# Side-chain swaps in a nanobody against a PemK/MazF family toxin

The target, a type II toxin-antitoxin system PemK/MazF family toxin from Bacteroidota, is modelled with this sequence: MLIRPVVILAETSLDITTCFITTQVQWQESTDALLTPNIINGLKKPSLIRTSKIATLSKSLVKGVLGRLTVTEIANLDTKLKLLLQIS

The starting binder is a nanobody (VHH) of 123 residues: QVQLQESGGGLVQAGGSLRVSCAASGRPVSEYRVAWFRQAPGKEREFLAAMSWSGGTDYGDSVRGRFTISRDYAKNSVDLQLDGLRPEDTAVYYCAAVGKYYYGRDAEYYDYWGQGTQVTVSS

Predicted starting complex, target first:
């Protein structure tokens, strides 16, 4: 089991579709969404949502919630997802 | 900046039904996870049901089978059908919303709230 933060993009009855979050911001790619720590997202360090690292996981693997994304963070993530998937 | 307004509360006899409605304005309801909570005096706010932005539903254990959540895009609303009502269902019913990519039940993470609608069930 990974103890690593993720963003949950979608949920079905048993599974979640996720993007991994990393603190290795020096390796940022054009499809990554940068997150600055704040009280809403619950992060402690600058981090990247790695849209290219999509995984489907069982809901039973979720251990807790750090927080949620702000309106601006959601908009940026959506932009990066569109860039990755080449949709408009 | 979604704004939420509940309606449909009232007085109903035990065994009866009521439909409460959460009308959203300012933004499409499809951009949010919209949830219903209730709170009786002296009790904690209780999660009832949620409609996720993608259309998935989530029901609390105490109301599964009796309450049904639905979304109406034409009215930009999320409604909760309350069937088989009991006196212990008496509470203020609140609608709440949070941005898409949250899937939990914790009231503290919901950013937008209506003012509530009273549901009173008499025996």
């Amino acid at each position: 089991m990974l103890i690593r933060p993720v963003v949950i993009l979608a949920e079905t009855s048993l599974d979640i579709t996720t993007c991994f979050i990393t603190t290795q911001v020096q390796w940022q790619e054009s499809t990554d969404a940068l997150l600055t720590p704040n009280i809403i997202n619950g992060l402690k360090k600058p981090s990247l949502i790695r849209t290219s690292k999509i995984a489907t996981l069982s809901k039973s693997l979720v251990k807790g919630v750090l927080g949620r994304l702000t309106v601006t963070e959601i908009a940026n993530l959506d932009t990066k997802l569109k860039l990755l998937l080449q949709i408009s | 900046q979604v704004q939420l307004q509940e309606s449909g509360g009232g007085l109903v006899q035990a065994g009866g039904s009521l439909r409460v409605s959460c009308a959203a304005s300012g933004r499409p309801v499809s951009e949010y996870r919209v949830a219903w909570f209730r709170q009786a005096p002296g009790k904690e706010r209780e999660f009832l049901a949620a409609m996720s932005w993608s259309g998935g539903t989530d029901y609390g254990d105490s109301v599964r089978g009796r309450f049904t959540i639905s979304r109406d895009y034409a009215k930009n609303s999320v409604d909760l059908q309350l069937d088989g009502l009991r006196p212990e269902d008496t509470a203020v019913y609140y609608c709440a919303a949070v941005g898409k990519y949250y899937y939990g039940r914790d009231a503290e993470y919901y950013d937008y709230w209506g003012q509530g609608t009273q549901v009173t069930v008499s025996s």

Both chains are numbered sequentially, without an antibody numbering scheme. The target's site includes a strand running from V7 to E11, the neighbouring T12, S13 and I16, a stretch from K59 to L69, and a helical face bearing I74, L77, D78 and L81. Much of it is hydrophobic, with charges at E11, K59, R68 and D78.

The starting nanobody engages this site through CDR3. Its K100 and Y101 meet the helical face, Y103 lies against the strand, and Y102, Y109 and D111 gather around the target's R68.

All structures and effects on binding described here come from computation, and none has been measured. Each variant is compared with the template, the best design up to that point.

## Y103L

The Y103L variant is predicted to bind about as well as the template, which is retained. The binder's tyrosine covers target residues I8 to E11 and hydrogen-bonds to the L9 backbone, whereas leucine touches only I8 and E11. The binder's K100 also leaves I74. New links from the binder's R33 and S54 to the target's E11 may offset these losses.

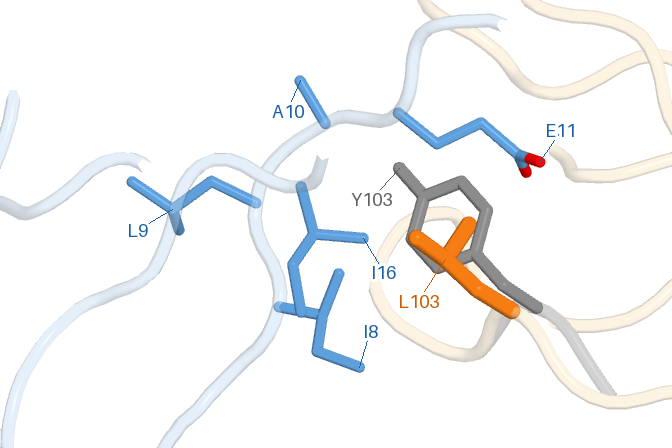
Y103L is shown beside target residues I8, L9, A10, E11 and I16, with the old side chain in gray, the new one in orange and the target's residues in blue. The close-ups each come from a single predicted structure, whose polar contacts are dashed; only those that persist from model to model count as bonds in the text.

## G99A

Swapping G99 for alanine leaves predicted affinity essentially unchanged, and the swap is not kept. The CDR3 glycine only grazes the target's I74, and alanine makes no consistent contact. The binder's R33, S52 and S54 engage the target's E11 in this model, without a net benefit.

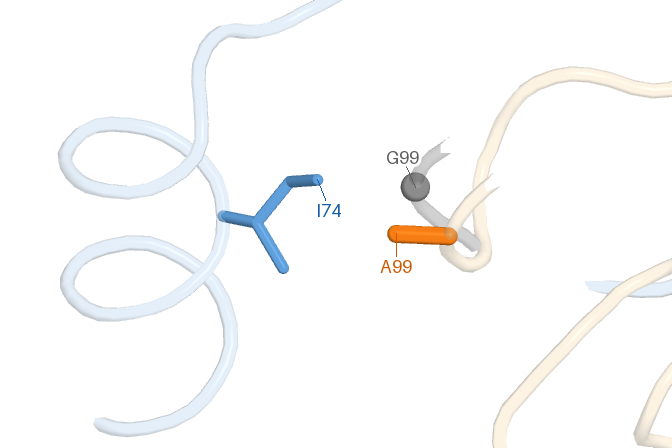
G99A is shown near the target's I74.

## Y101N

Y101N brings a large predicted loss and is discarded. The binder's tyrosine lies among the target's V7, L9, I74 and L77 and hydrogen-bonds to D78. With asparagine, the model cannot place the nanobody reliably. A short polar side chain probably neither fills this hydrophobic hollow nor reaches the acid at its edge.

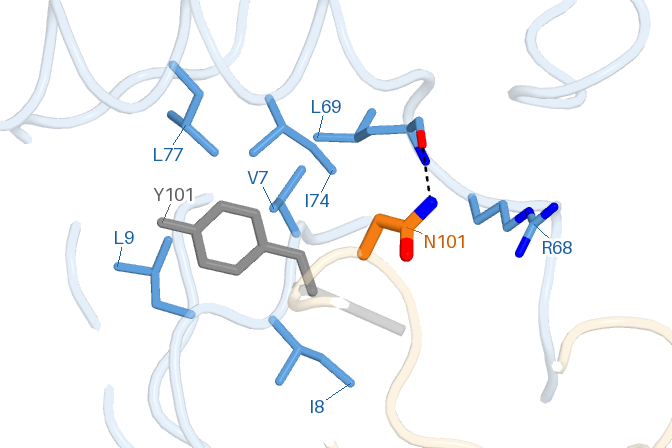
Y101N is shown among target residues V7, I8, L9, R68, L69, I74 and L77.

## G99P/D111P

The G99P/D111P variant is predicted to bind better and becomes the template. P99 brushes the target's R68 and I74, while P111 rests against R68 in place of the aspartate's salt bridge. The binder's Y103 gives up its contacts with L9 and A10, but R33 forms a salt bridge with the target's E11, S52 touches E11, and W53 meets I8.

Proline restricts the backbone, so the pair may hold CDR3 in a shape that lets CDR1 and CDR2 share the interface. Neither swap can be credited individually.

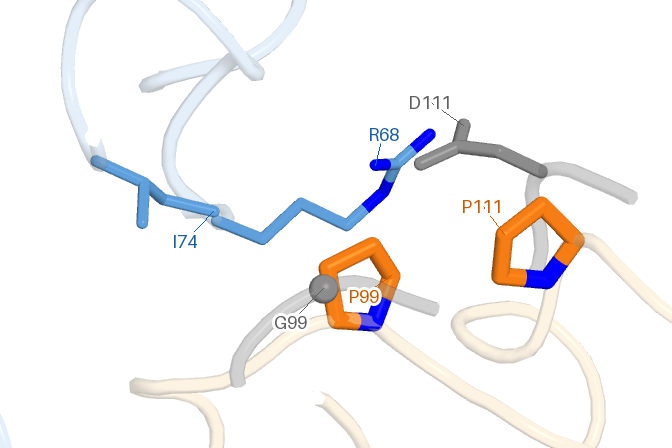
G99P and D111P are shown with the target's R68 and I74.

## K100E

With K100E, the nanobody is far less likely to bind, by the model, and the template stands. The lysine lays its aliphatic stem against the target's I74 and forms a salt bridge with D78. The variant has no dependable binding pose. Glutamate would remove that bridge and bring a negative charge close to D78, a plausible cause of the loss.

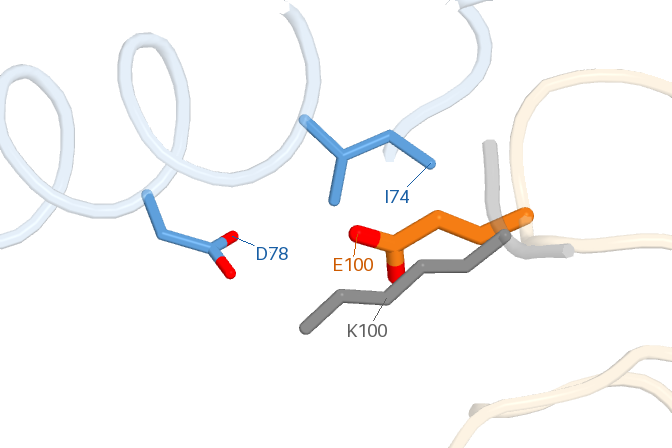
K100E is shown near the target's I74 and D78, with the variant laid onto the template's pose.

## P99Y

Predicted affinity is much lower for P99Y, so proline stays. The tyrosine makes fuller contact with the target's I74, and the binder's Y103 regains its hold on L9 and A10. However, the binder's W53 loses its packing against I8 and L9, and Y101 loses V7. Glycine, alanine and proline are all accommodated at position 99, which suggests that a bulky ring displaces more useful neighbours.

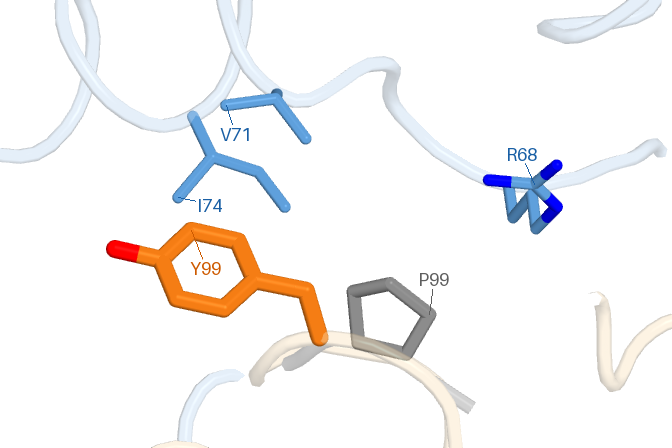
P99Y is shown with target residues R68, V71 and I74.

## W53F/K100V

The combined swap W53F/K100V gives a large predicted loss and is not carried forward. In the template, W53 of CDR2 covers the target's I8, L9 and A10 and hydrogen-bonds to the L9 backbone. Phenylalanine lacks the indole's hydrogen-bond donor, and valine at position 100 cannot form the salt bridge to D78. No reliable complex emerges, and either swap or both could be responsible.

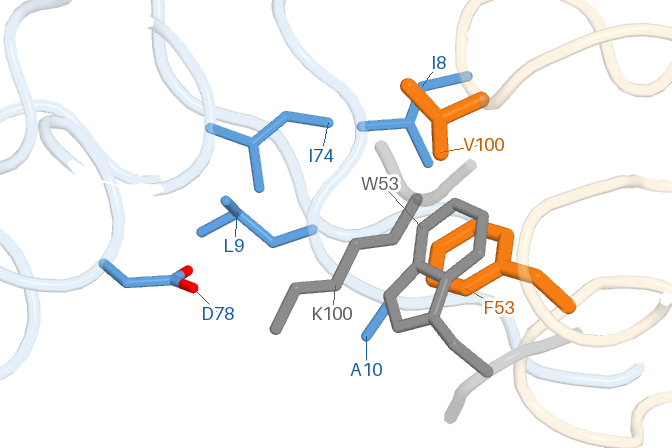
W53F and K100V are shown with target residues I8, L9, A10, I74 and D78.

## K100Y

K100Y is predicted to bind far worse, and the template keeps its lysine. Tyrosine could in principle cover the target's I74 and donate a hydrogen bond to D78, yet the binder's placement becomes uncertain. Since this swap adds no negative charge, repulsion alone cannot explain the sensitivity of position 100. The common feature of the replacements is the absence of a flexible, positive side chain.

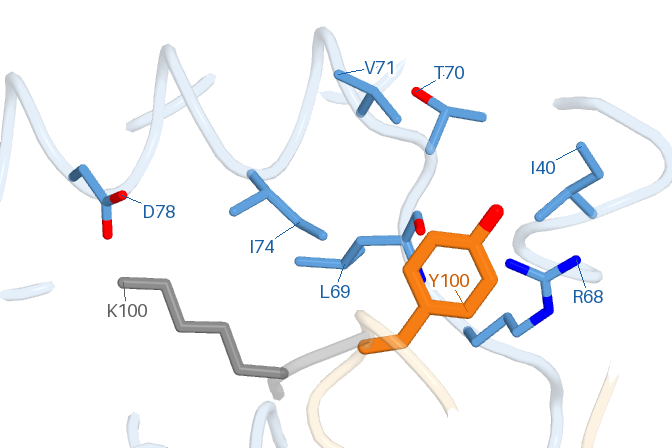
K100Y is shown among target residues I40, R68, L69, T70, V71, I74 and D78, with the variant laid onto the template's pose.

## S54N

S54N yields a predicted gain and enters the template. Serine and asparagine at this CDR2 position both touch the target's A10 and hydrogen-bond to the E11 backbone. The differences lie nearby: the binder's D58 gains a salt bridge with the target's K59, while G56 loses a backbone hydrogen bond to E11. The benefit may therefore come from a small resettling of CDR2.

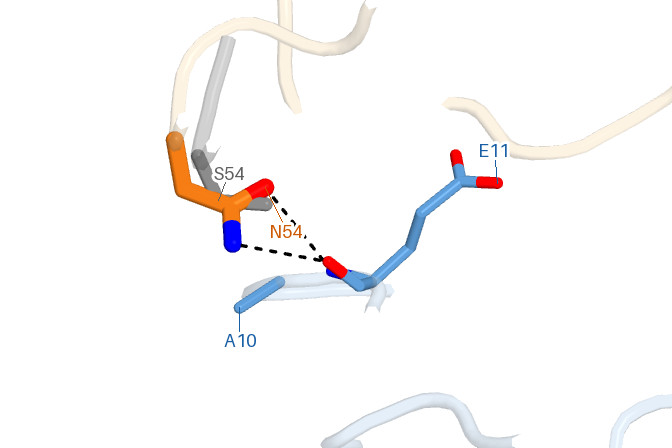
S54N is shown beside the target's A10 and E11.

## Y102F

Predicted affinity is higher with Y102F, which is also adopted. In the current template, the tyrosine rests against the target's V65. Phenylalanine keeps that contact and adds R68, although the binder's Y101 loses V7. The hydroxyl has no evident hydrogen-bond partner on the target, and removing it may let the ring settle between the valine and the arginine side chain.

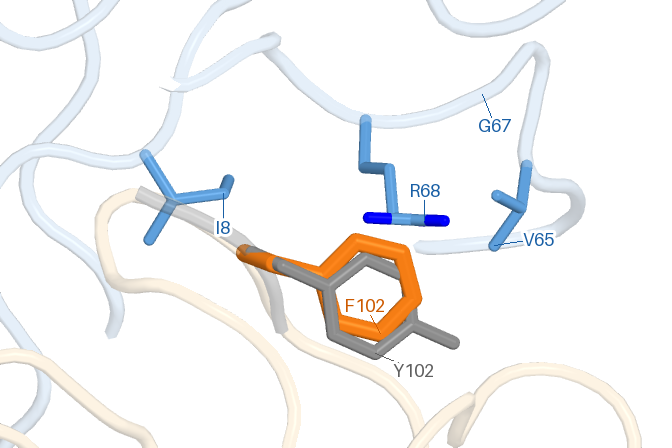
Y102F is shown with target residues I8, V65, G67 and R68.

## N54S/Y103F

N54S/Y103F makes no appreciable difference to predicted binding, and the template is unchanged. Serine preserves the contacts with the target's A10 and E11. Phenylalanine matches the tyrosine, which by now lies against the target's I8, E11, I16, K59 and V62, so the hydroxyl appears dispensable. Because serine was previously less favorable than asparagine, the two swaps could also have opposing effects.

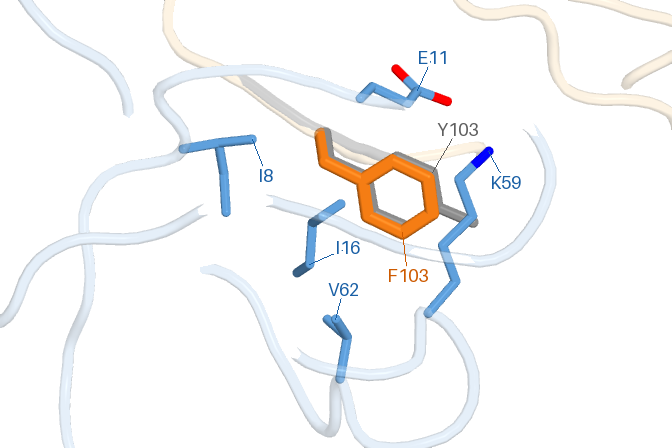
The Y103F swap is shown among target residues I8, E11, I16, K59 and V62.

## Y109F

By the model, Y109F is about as likely to bind as the template, and it is not adopted. Both rings lean on the target's V65. This CDR3 contact is hydrophobic, and the hydroxyl seems neither to help nor to hinder it.

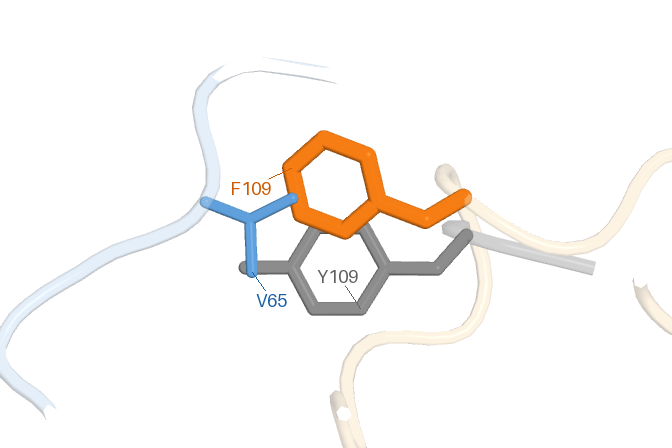
Y109F is shown next to the target's V65.

## N54Q/F102L

The N54Q/F102L variant is predicted to bind worse and is set aside. Glutamine retains the contacts with the target's A10 and E11, and leucine still meets V65 and R68. The binder's Y101 recovers V7, but S52 loses its hydrogen bond to E11 and W53 loses A10. The longer amide may disturb CDR2, or leucine may fit less well than a flat ring; this variant cannot distinguish the two.

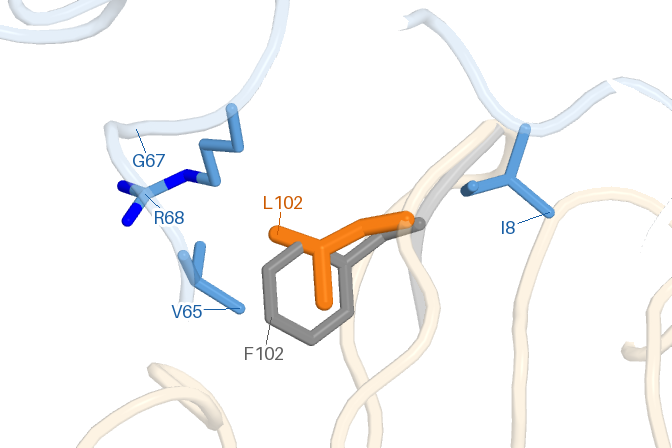
The F102L swap is shown with target residues I8, V65, G67 and R68.

## D58Y

A predicted loss follows D58Y, so the aspartate remains. This CDR2 residue forms a salt bridge with the target's K59 while lying close to the like-charged E11. Tyrosine removes that potential repulsion and lies against K59, but gives up the ion pair. The attraction to K59 apparently outweighs the cost of approaching E11.

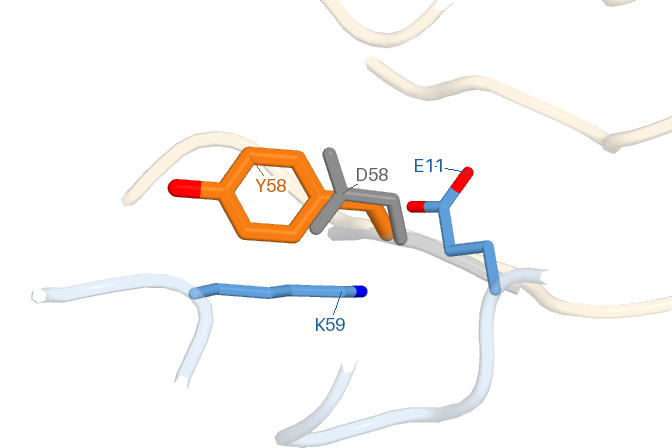
D58Y is shown with the target's E11 and K59.

## Y101V

Y101V makes binding much less likely, by the model, and is rejected. The template's tyrosine contacts the target's I8, L9, L69, I74 and L77 and hydrogen-bonds to D78. Valine keeps L69, I74 and L77 and picks up V7, but loses I8, L9 and the hydrogen bond. Taken with Y101N, this suggests that neither a small polar nor a small hydrophobic residue suffices. Tyrosine supplies bulk, reach and a polar tip together.

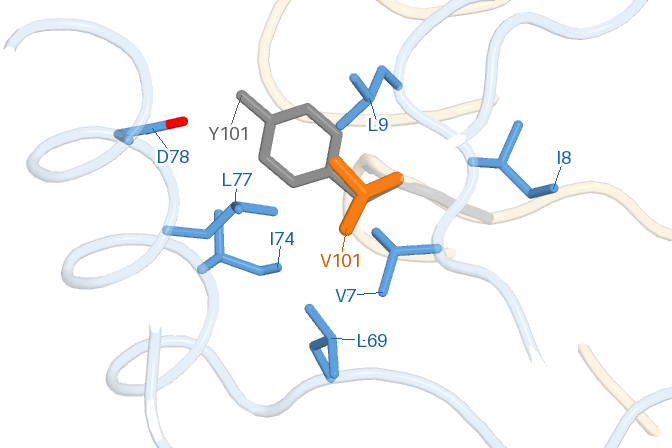
Y101V is shown among target residues V7, I8, L9, L69, I74, L77 and D78.

## R33V

For R33V, predicted affinity is sharply lower, and arginine is retained. This CDR1 residue forms a salt bridge with the target's E11, whereas the short, neutral valine has no lasting contact with the target. Arginine may also help to balance the negative charge where the binder's D58 approaches E11.

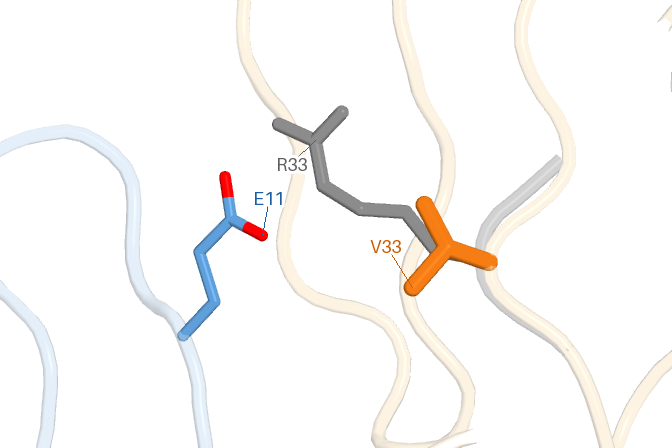
R33V is shown near the target's E11.

## G56K

G56K is predicted to bind much worse and is not kept. The CDR2 glycine only skims the target's E11. Lysine reaches T12 but forms no salt bridge with E11, while the binder's W53 loses I8 and A10, and N54 loses A10. Glycine may permit a turn or a close approach that a long side chain disrupts, loosening CDR2 from the strand.

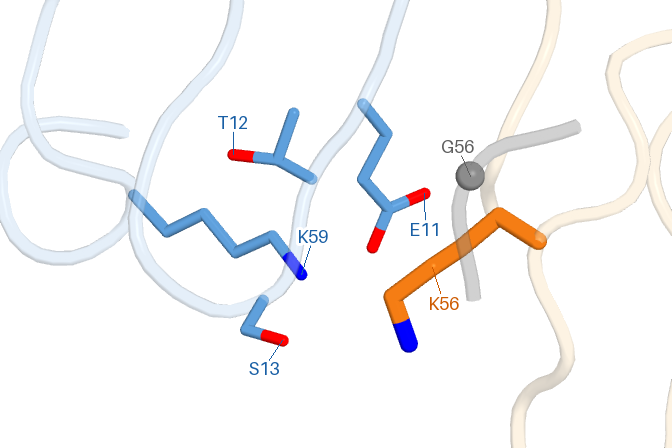
G56K is shown with target residues E11, T12, S13 and K59.

## The final design and what the target favors

The best design combines S54N, G99P, Y102F and D111P. It is predicted to bind far better than the starting nanobody, through a confidently modelled interface spanning all three CDRs.

Its sequence is: QVQLQESGGGLVQAGGSLRVSCAASGRPVSEYRVAWFRQAPGKEREFLAAMSWNGGTDYGDSVRGRFTISRDYAKNSVDLQLDGLRPEDTAVYYCAAVPKYFYGRDAEYYPYWGQGTQVTVSS

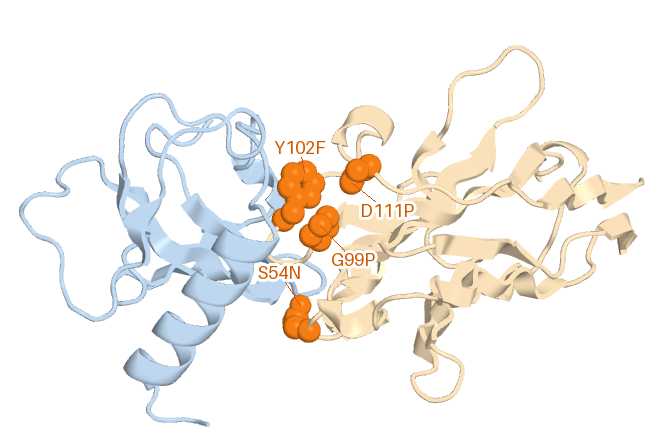
The whole final complex is shown with the target in pale blue, the binder in pale orange and the side chains that differ from the start as orange spheres.

At the target's helical face, the predictions favor a lysine at binder position 100 that lies along I74 and pairs with D78. Beside it, they favor a tyrosine at 101 that spans the hydrophobic hollow and also bonds to D78. Along the strand, the preferred arrangement has R33 pairing with the target's E11, a compact polar residue at 54, best asparagine, and D58 pairing with the target's K59. The binder's W53 covers I8 to A10, although its contribution is not tested in isolation.

Around the target's V65 and R68, the predictions favor phenylalanine at binder position 102, together with the prolines at 99 and 111. Positions 103 and 109 supply hydrophobic contact and appear not to need their hydroxyls. The swaps to avoid, by the model, are those that shrink Y101, remove the charge of R33, D58 or K100, or put a large side chain at 56 or 99.